# Interface edits in a minibinder against a Phytophthora Crinkler protein

The target was a Crinkler (CRN) family protein from Phytophthora.

Target sequence: MARKWFQLVGEDGNAVTSTDAVVVDIEDVVALRDAVKEKLRDSHLAGIAASDLTVFANRAEYDAKRSVLLPQSGSPVTAYGNNEDNALIVQVPKRAESDSRYLSSQTLKNKSKRQYL

Starting binder sequence: SMSFEQVMQMIREMYASSIDVLEILKKDEKKRKTHIKSFTQNMENVIEYVKQNNYSEKEIKKIEKLAAEKVKEVKAQ

Predicted structure:
């Protein structure tokens, strides 16, 4: 089990939360997203699926819009989020109104493209 | 825990991603320096993980060598 520090940010890069932490048994990006969603499911992430979260290794990766963490590959987070000063950045998508059906193919493909290296 | 091969592959993917990030940041020297510092710390975190888990001394030496090589290559960017 490992404690991982993270910060939620919006698509504009502004902090949604202060830096917080979760504990994961498996140190991969999928487990990280699931733990973050579970912690915040009734607050900042209400109505937002774990699979809609985009995880960046740190602020520099977020600023470059380039993540080493690929959910479909189960990328490890072993090297990241190990202290509060180097938190993982978890981007929260803009909460779609009732039209979140558009997020299905187009928006998700764009997010996936940004994550794949 | 990760296998030896998985650790080695993780280091290679971290390096490849770092090179892409540094190219994106090629005109921002301050952000490049910050990224290089973060990459170095992340490699130190990998080594700490490896030393705290069940890897042979031979495997640890190979992982340390690859990590040091990639830090040197990133700093040379």
């Amino acid at each position: 089990m490992a404690r991982k520090w993270f910060q939620l940010v919006g698509e504009d890069g502004n902090a949604v939360t202060s830096t917080d932490a979760v504990v994961v048994d498996i140190e991969d990006v999928v487990a990280l997203r699931d733990a973050v969603k579970e912690k915040l499911r009734d607050s900042h992430l209400a109505g937002i699926a774990a699979s809609d979260l985009t995880v960046f290794a740190n602020r520099a990766e977020y600023d470059a819009k380039r993540s080493v963490l690929l959910p479909q590959s189960g990328s490890p987070v072993t090297a990241y989020g190990n202290n509060e000063d180097n938190a993982l950045i978890v981007q929260v998508p803009k909460r779609a109104e009732s039209d979140s059906r558009y997020l299905s193919s187009q928006t998700l493909k764009n997010k996936s493209k940004r994550q794949y290296l | 825990s990760m296998s030896f091969e998985q650790v080695m592959q993780m280091i290679r993917e971290m390096y490849a991603s770092s090179i892409d990030v540094l190219e994106i940041l090629k005109k921002d020297e301050k952000k490049r320096k910050t990224h290089i510092k973060s990459f170095t710390q992340n490699m130190e975190n990998v080594i700490e993980y490896v030393k705290q888990n069940n890897y042979s001394e031979k495997e640890i030496k190979k992982i340390e060598k690859l990590a040091a090589e990639k830090v040197k290559e990133v700093k040379a960017q």

All structures and binding changes described here were computed by a predictive model, and none was measured.

## Design 1: N45S

N45S was predicted to reduce affinity relative to the reference (the best design so far, here the starting binder). In binder helix 2, N45 had hydrogen-bonded to the backbone of target A79 and packed against A79 and N82. The shorter serine bonded to N82 but lost A79, and binder M14 lost target Y80. New hydrogen bonds elsewhere apparently did not compensate, and the edit was dropped.

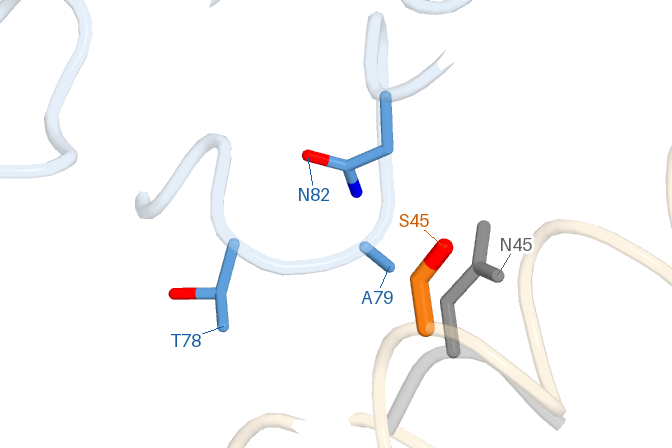
N45S near target T78, A79 and N82, with the old side chain in gray, the new one in orange and target residues in blue. Throughout, dashed lines are the polar contacts of just the one model drawn; a bond that most other predictions lack is treated as absent in the text.

## Design 2: M2F

Carrying M2F, the binder was expected to attach less firmly. M2, in the binder's N-terminal loop, had rested on target P76. Phenylalanine kept that contact and added target E27, D28 and T78, while binder M10 lost T78 and binder H35 lost target A60. The ring may have been poorly suited to its acidic neighbours, or may have displaced useful packing. M2 was retained.

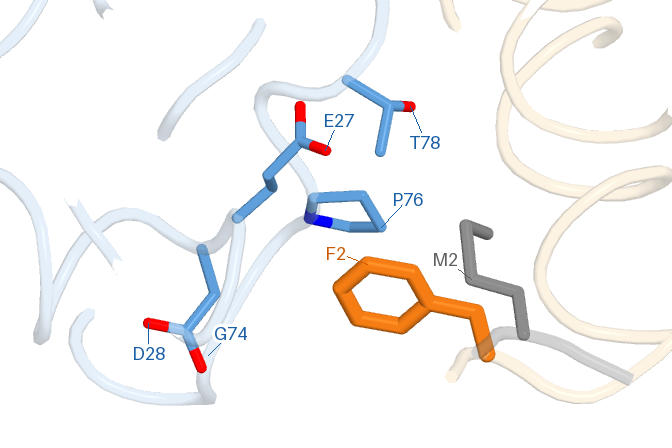
M2F beside target E27, D28, P76 and T78.

## Design 3: I24E

The predicted effect of I24E on affinity was strongly detrimental. I24, in binder helix 1, had packed against target A64 and R66, but the variant could not be placed reliably on the target. Although glutamate can pair with arginine, this site probably favoured a nonpolar side chain. The edit was discarded.

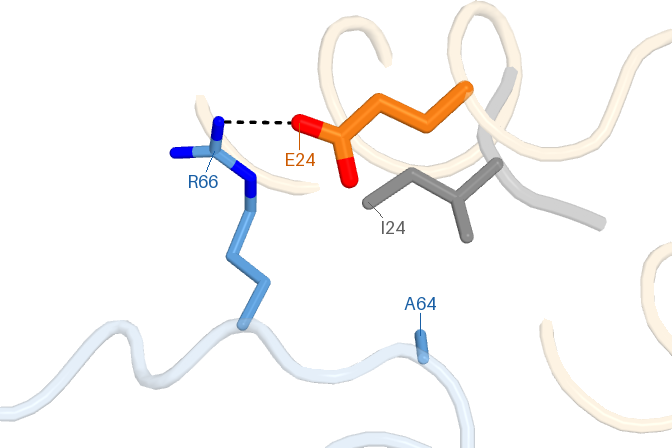
I24E with target A64 and R66.

## Design 4: S17Y

S17Y was predicted to reduce affinity greatly compared with the reference. In binder helix 1, S17 had hydrogen-bonded to target E61 and touched V68. With tyrosine, no dependable binding mode emerged, suggesting that the ring was too large for the space. The reference was unchanged.

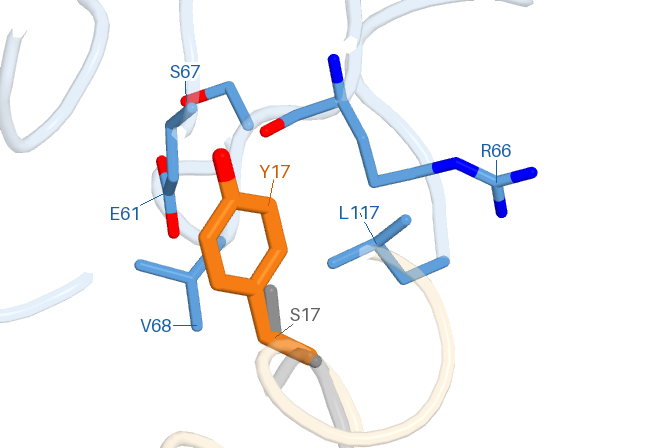
S17Y laid onto the reference pose, near target E61, R66, S67 and V68.

## Design 5: K31H

With K31H, the binder was expected to attach far less firmly. K31, in binder helix 2, had only grazed target D63, and the variant's placement was uncertain. So slight a contact did not explain the loss, although a mostly neutral histidine would forgo any longer-range attraction to the aspartate. K31 was kept.

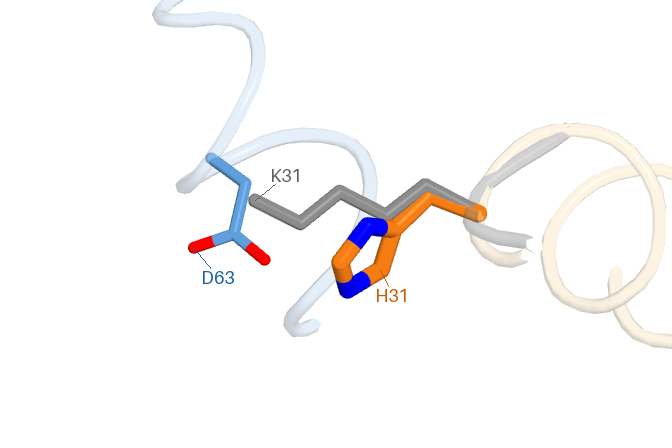
K31H superimposed on the reference pose, beside target D63.

## Design 6: M10K, I24T, N45S and V46L

The computed effect of combining M10K, I24T, N45S and V46L was severely detrimental to affinity. Binder M10 had packed against target P76 and T78, and binder I24 against A64 and R66. Binder N45 had bonded to target A79, which neighbouring V46 only brushed. The variant had no well-defined position on the target. Making two hydrophobic contact residues polar plausibly added to the cost already seen for N45S. None of the edits was kept.

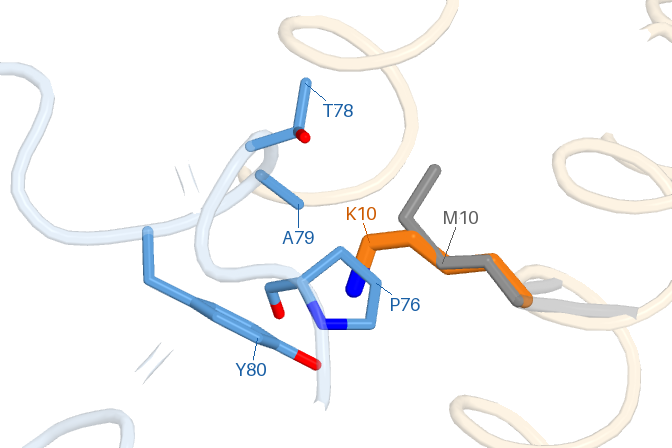
M10K laid onto the reference pose, near target P76, T78, A79 and Y80.

## Design 7: L25F

L25F was predicted to enhance affinity over the reference. L25, in binder helix 1, had made no consistent target contact, whereas phenylalanine packed against D63 and A64 in a target helix. The larger ring appeared to bridge a gap that leucine could not, outweighing the loss of packing between binder H35 and target A60. This design became the reference.

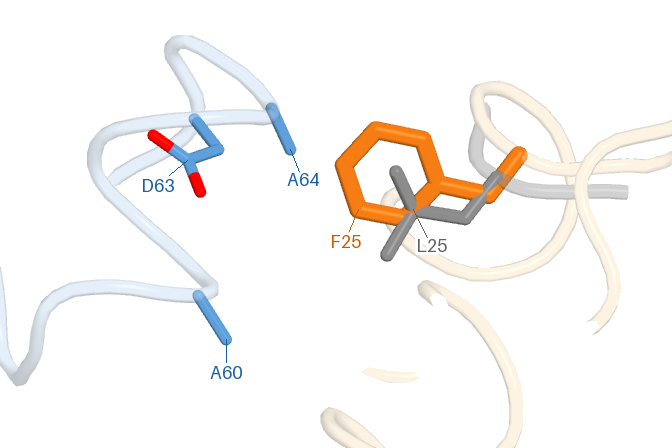
L25F with target A60, D63 and A64.

## Design 8: S17T

Carrying S17T, the binder was expected to attach about as firmly as before. In the new reference, binder S17 lay against target V68, and threonine touched both S67 and V68. The extra methyl group seemed to fit without clear benefit, and the reference stayed as it was.

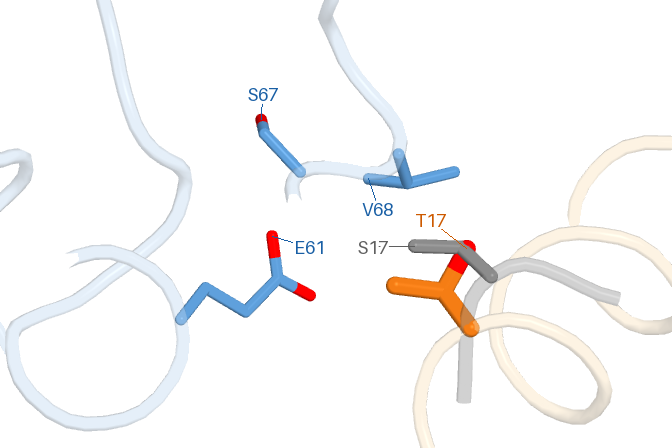
S17T near target E61, S67 and V68.

## Design 9: F25W, N42L, N45F and V46L

The modelled effect of F25W, N42L, N45F and V46L on affinity was strongly detrimental. In the reference, binder F25 had contacted target D63 and A64, binder N42 had rested on Y80, and binder N45 had bonded to the A79 backbone. No convincing complex was obtained for the variant. Phenylalanine could not supply that hydrogen bond, and the added bulk may have crowded the interface, but no single cause was isolated. The set was rejected.

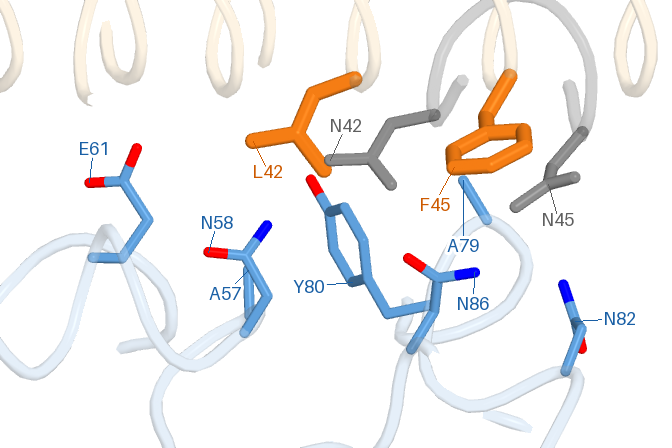
N45F and N42L among target N58, E61, A79, Y80, N82 and N86.

## Design 10: M10H, E13A, D20N and Y49K

Together, M10H, E13A, D20N and Y49K were predicted to reduce affinity sharply. Binder M10 and Y49 had covered target P76 and T78, respectively, while binder E13 and D20 had only skimmed V68 and R66. The variant's binding mode was unresolved. Disrupted packing over P76 and T78 was one plausible cause, and the edits were not carried forward.

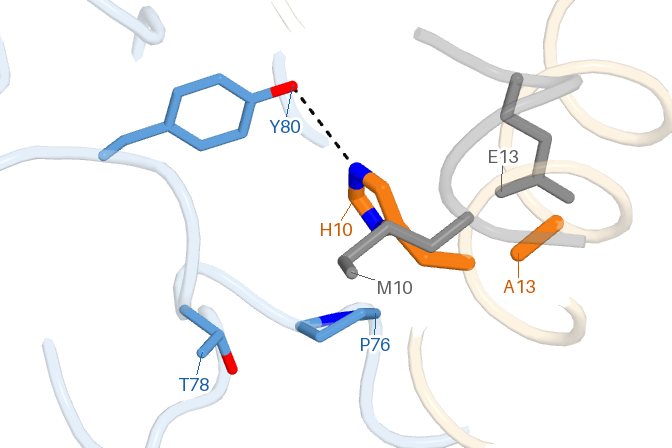
M10H and E13A with target P76, T78 and Y80.

## Design 11: S17T, K33R, T34A and H35A

With S17T, K33R, T34A and H35A, the binder was expected to attach more firmly. T17 packed against target E61 as well as V68. In binder helix 2, position 33 still lacked a stable contact, and positions 34 and 35 remained marginally in touch with target A60.

Unedited residues also gained contacts: binder V21 met target E61, and binder S38 packed against N58 and hydrogen-bonded to N86. The smaller alanines may have let the helices settle differently. S17T alone had been neutral, so the gain presumably required at least one other edit. All four were carried into the new reference.

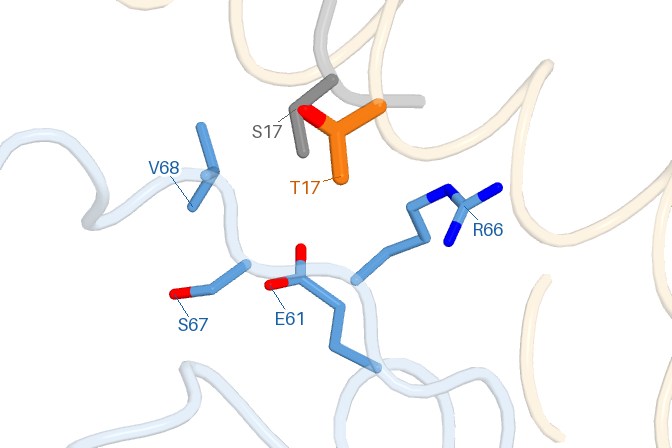
S17T beside target E61, R66, S67 and V68.

## Design 12: T40V

Essentially no effect on affinity was predicted for T40V. Neither residue at this position in binder helix 2 engaged the target consistently, which probably explained the indifference. Binder T17 gained a contact with target S67 without evident benefit. The edit was not adopted.

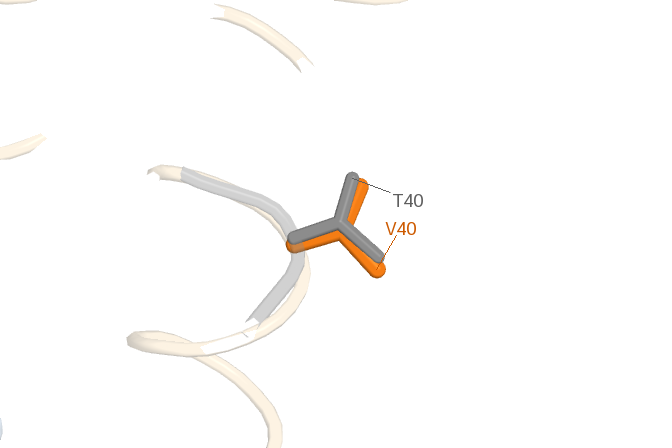
T40V, with no target residue close enough to be drawn.

## Design 13: I24V

I24V was predicted to preserve affinity at about the reference level. Valine kept the contact with target A64 but lost R66, while binder V21 gained target A60. Taken with I24E, this suggested that nonpolar character mattered more here than reach. I24 remained in the reference.

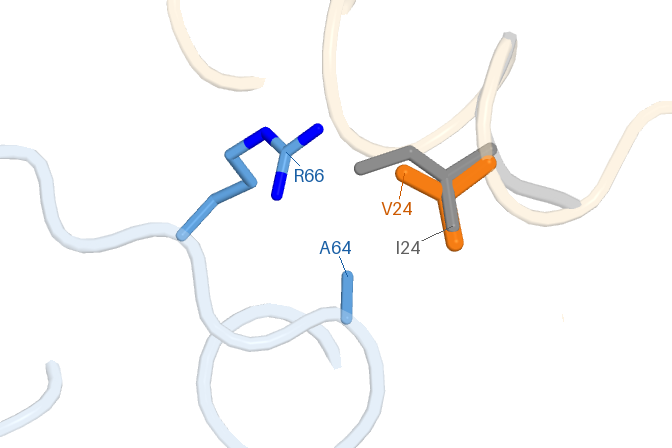
I24V with target A64 and R66.

## Design 14: K31T

Carrying K31T, the binder was expected to attach much less firmly. Threonine lost the lysine's glancing contact with target D63, binder I24 lost target A64, and binder S38 lost N58. As with K31H, the cost exceeded what the lysine's direct contact suggested. Its positive charge may have helped to orient the binder near D63, and it was retained.

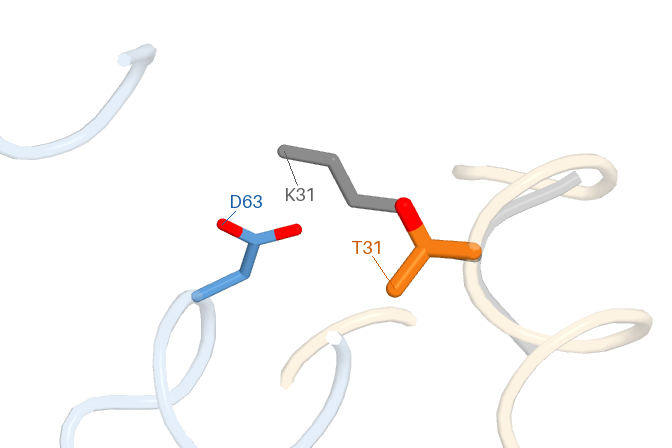
K31T beside target D63.

## Design 15: T17L

The predicted effect of T17L on affinity was severely detrimental. T17 had fitted against target E61 and V68, whereas the leucine variant found no reliable placement. Because serine and threonine were tolerated but tyrosine and leucine were not, the site appeared to need a small residue, perhaps also a polar one. The edit was dropped.

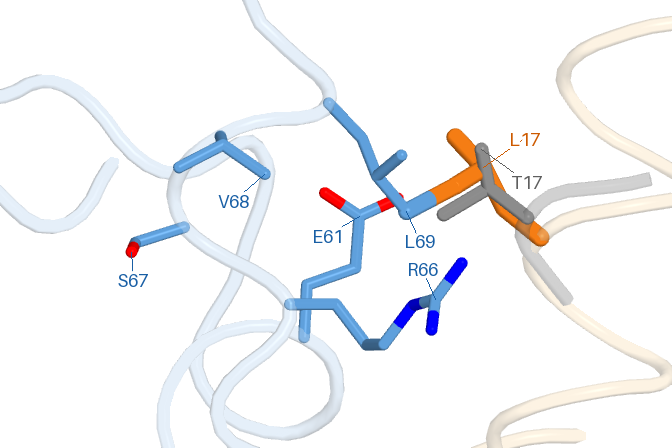
T17L among target E61, R66, S67, V68 and L69.

## Design 16: E13Y, T17Q, F25S and A35G

E13Y, T17Q, F25S and A35G were jointly predicted to reduce affinity greatly, and no trustworthy complex was modelled. Serine removed the ring that had lain against target D63 and A64, and glutamine lengthened the side chain facing E61 and V68. Binder positions 13 and 35 had been peripheral, although glycine can destabilise a helix. Any of these edits could have contributed, and none was kept.

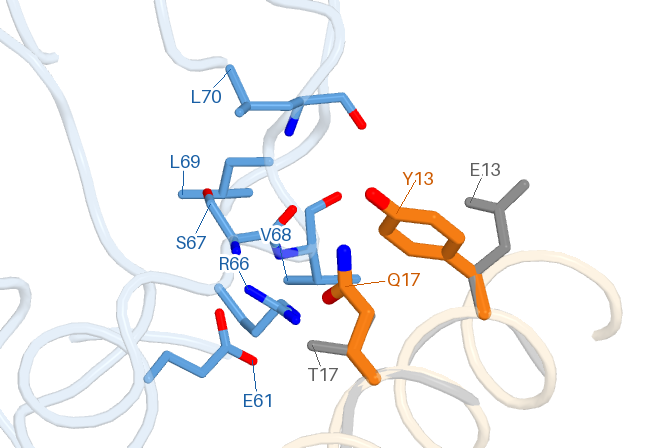
T17Q and E13Y laid onto the reference pose, near target E61, R66, S67 and V68.

## Design 17: E13R, T17L, F25Y and S38D

With E13R, T17L, F25Y and S38D, the binder was expected to attach far less firmly. Its position on the target was ill-defined, as with T17L alone, so that edit may have sufficed. S38D also replaced a residue that had touched target N58 and bonded to N86, but its effect, like those of E13R and F25Y, could not be separated. The reference stood.

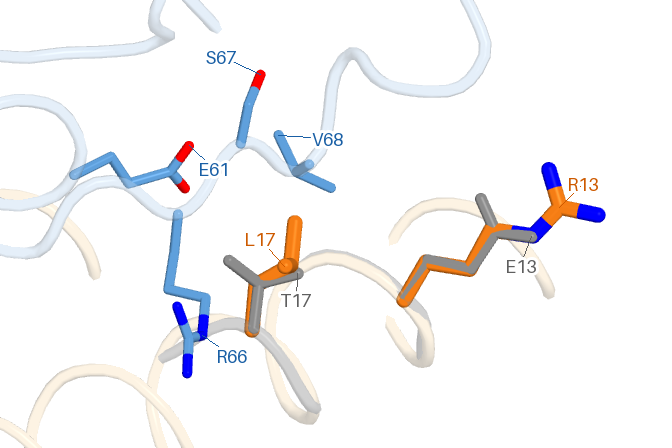
T17L and E13R superimposed on the reference pose, near target E61, R66, S67 and V68.

## Design 18: K31E, A34D, A35L and Q41I

The computed effect of K31E, A34D, A35L and Q41I on affinity was strongly detrimental, with no credible bound arrangement. Binder Q41 had hydrogen-bonded to target N86, which an isoleucine side chain cannot do. K31E reversed the charge near target D63, while A34D and A35L added negative charge and bulk, respectively, near A60. Repulsion, crowding and the lost bond were all possible causes. The edits were discarded.

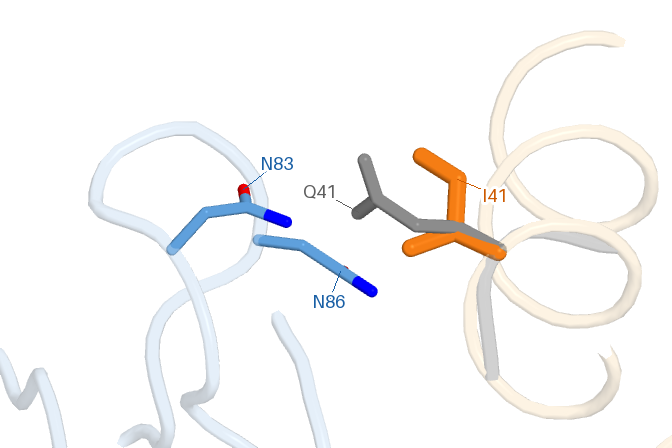
Q41I laid onto the reference pose, beside target N83 and N86.

## Final design and target preferences

Design 11 was the best overall. It carried S17T, L25F, K33R, T34A and H35A, had a confidently modelled interface, and was predicted to bind far better than the starting binder.

Final sequence: SMSFEQVMQMIREMYATSIDVLEIFKKDEKKRRAAIKSFTQNMENVIEYVKQNNYSEKEIKKIEKLAAEKVKEVKAQ

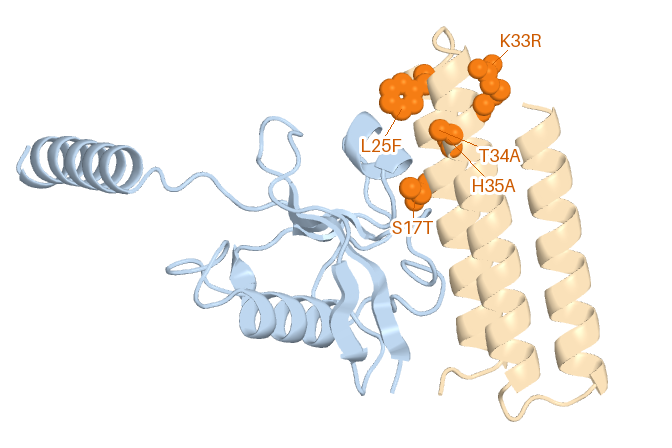
The final complex, with the target in pale blue, the binder in pale orange and side chains that differ from the start as orange spheres.

The predictions favoured hydrophobic packing along binder helix 1: M10 on target P76, M14 on A79 and Y80, V21 and I24 on A64 and R66, and F25 on D63 and A64. Binder M2 and Y49 added cover over target P76 and T78. Phenylalanine outperformed leucine at position 25, position 24 accepted isoleucine or valine, and position 17, facing target E61 and V68, suited a small serine or threonine.

From helix 2, the favoured designs offered mainly polar side chains. Binder S38, Q41 and N42 hydrogen-bonded to target N86, although none was edited alone. Binder N45 bonded to the target A79 backbone, and binder K31 lay near D63. The predictions argued against bulk at position 17, negative charge at 24, phenylalanine at 2, shortening N45 to serine, and replacing K31 despite its slight contact.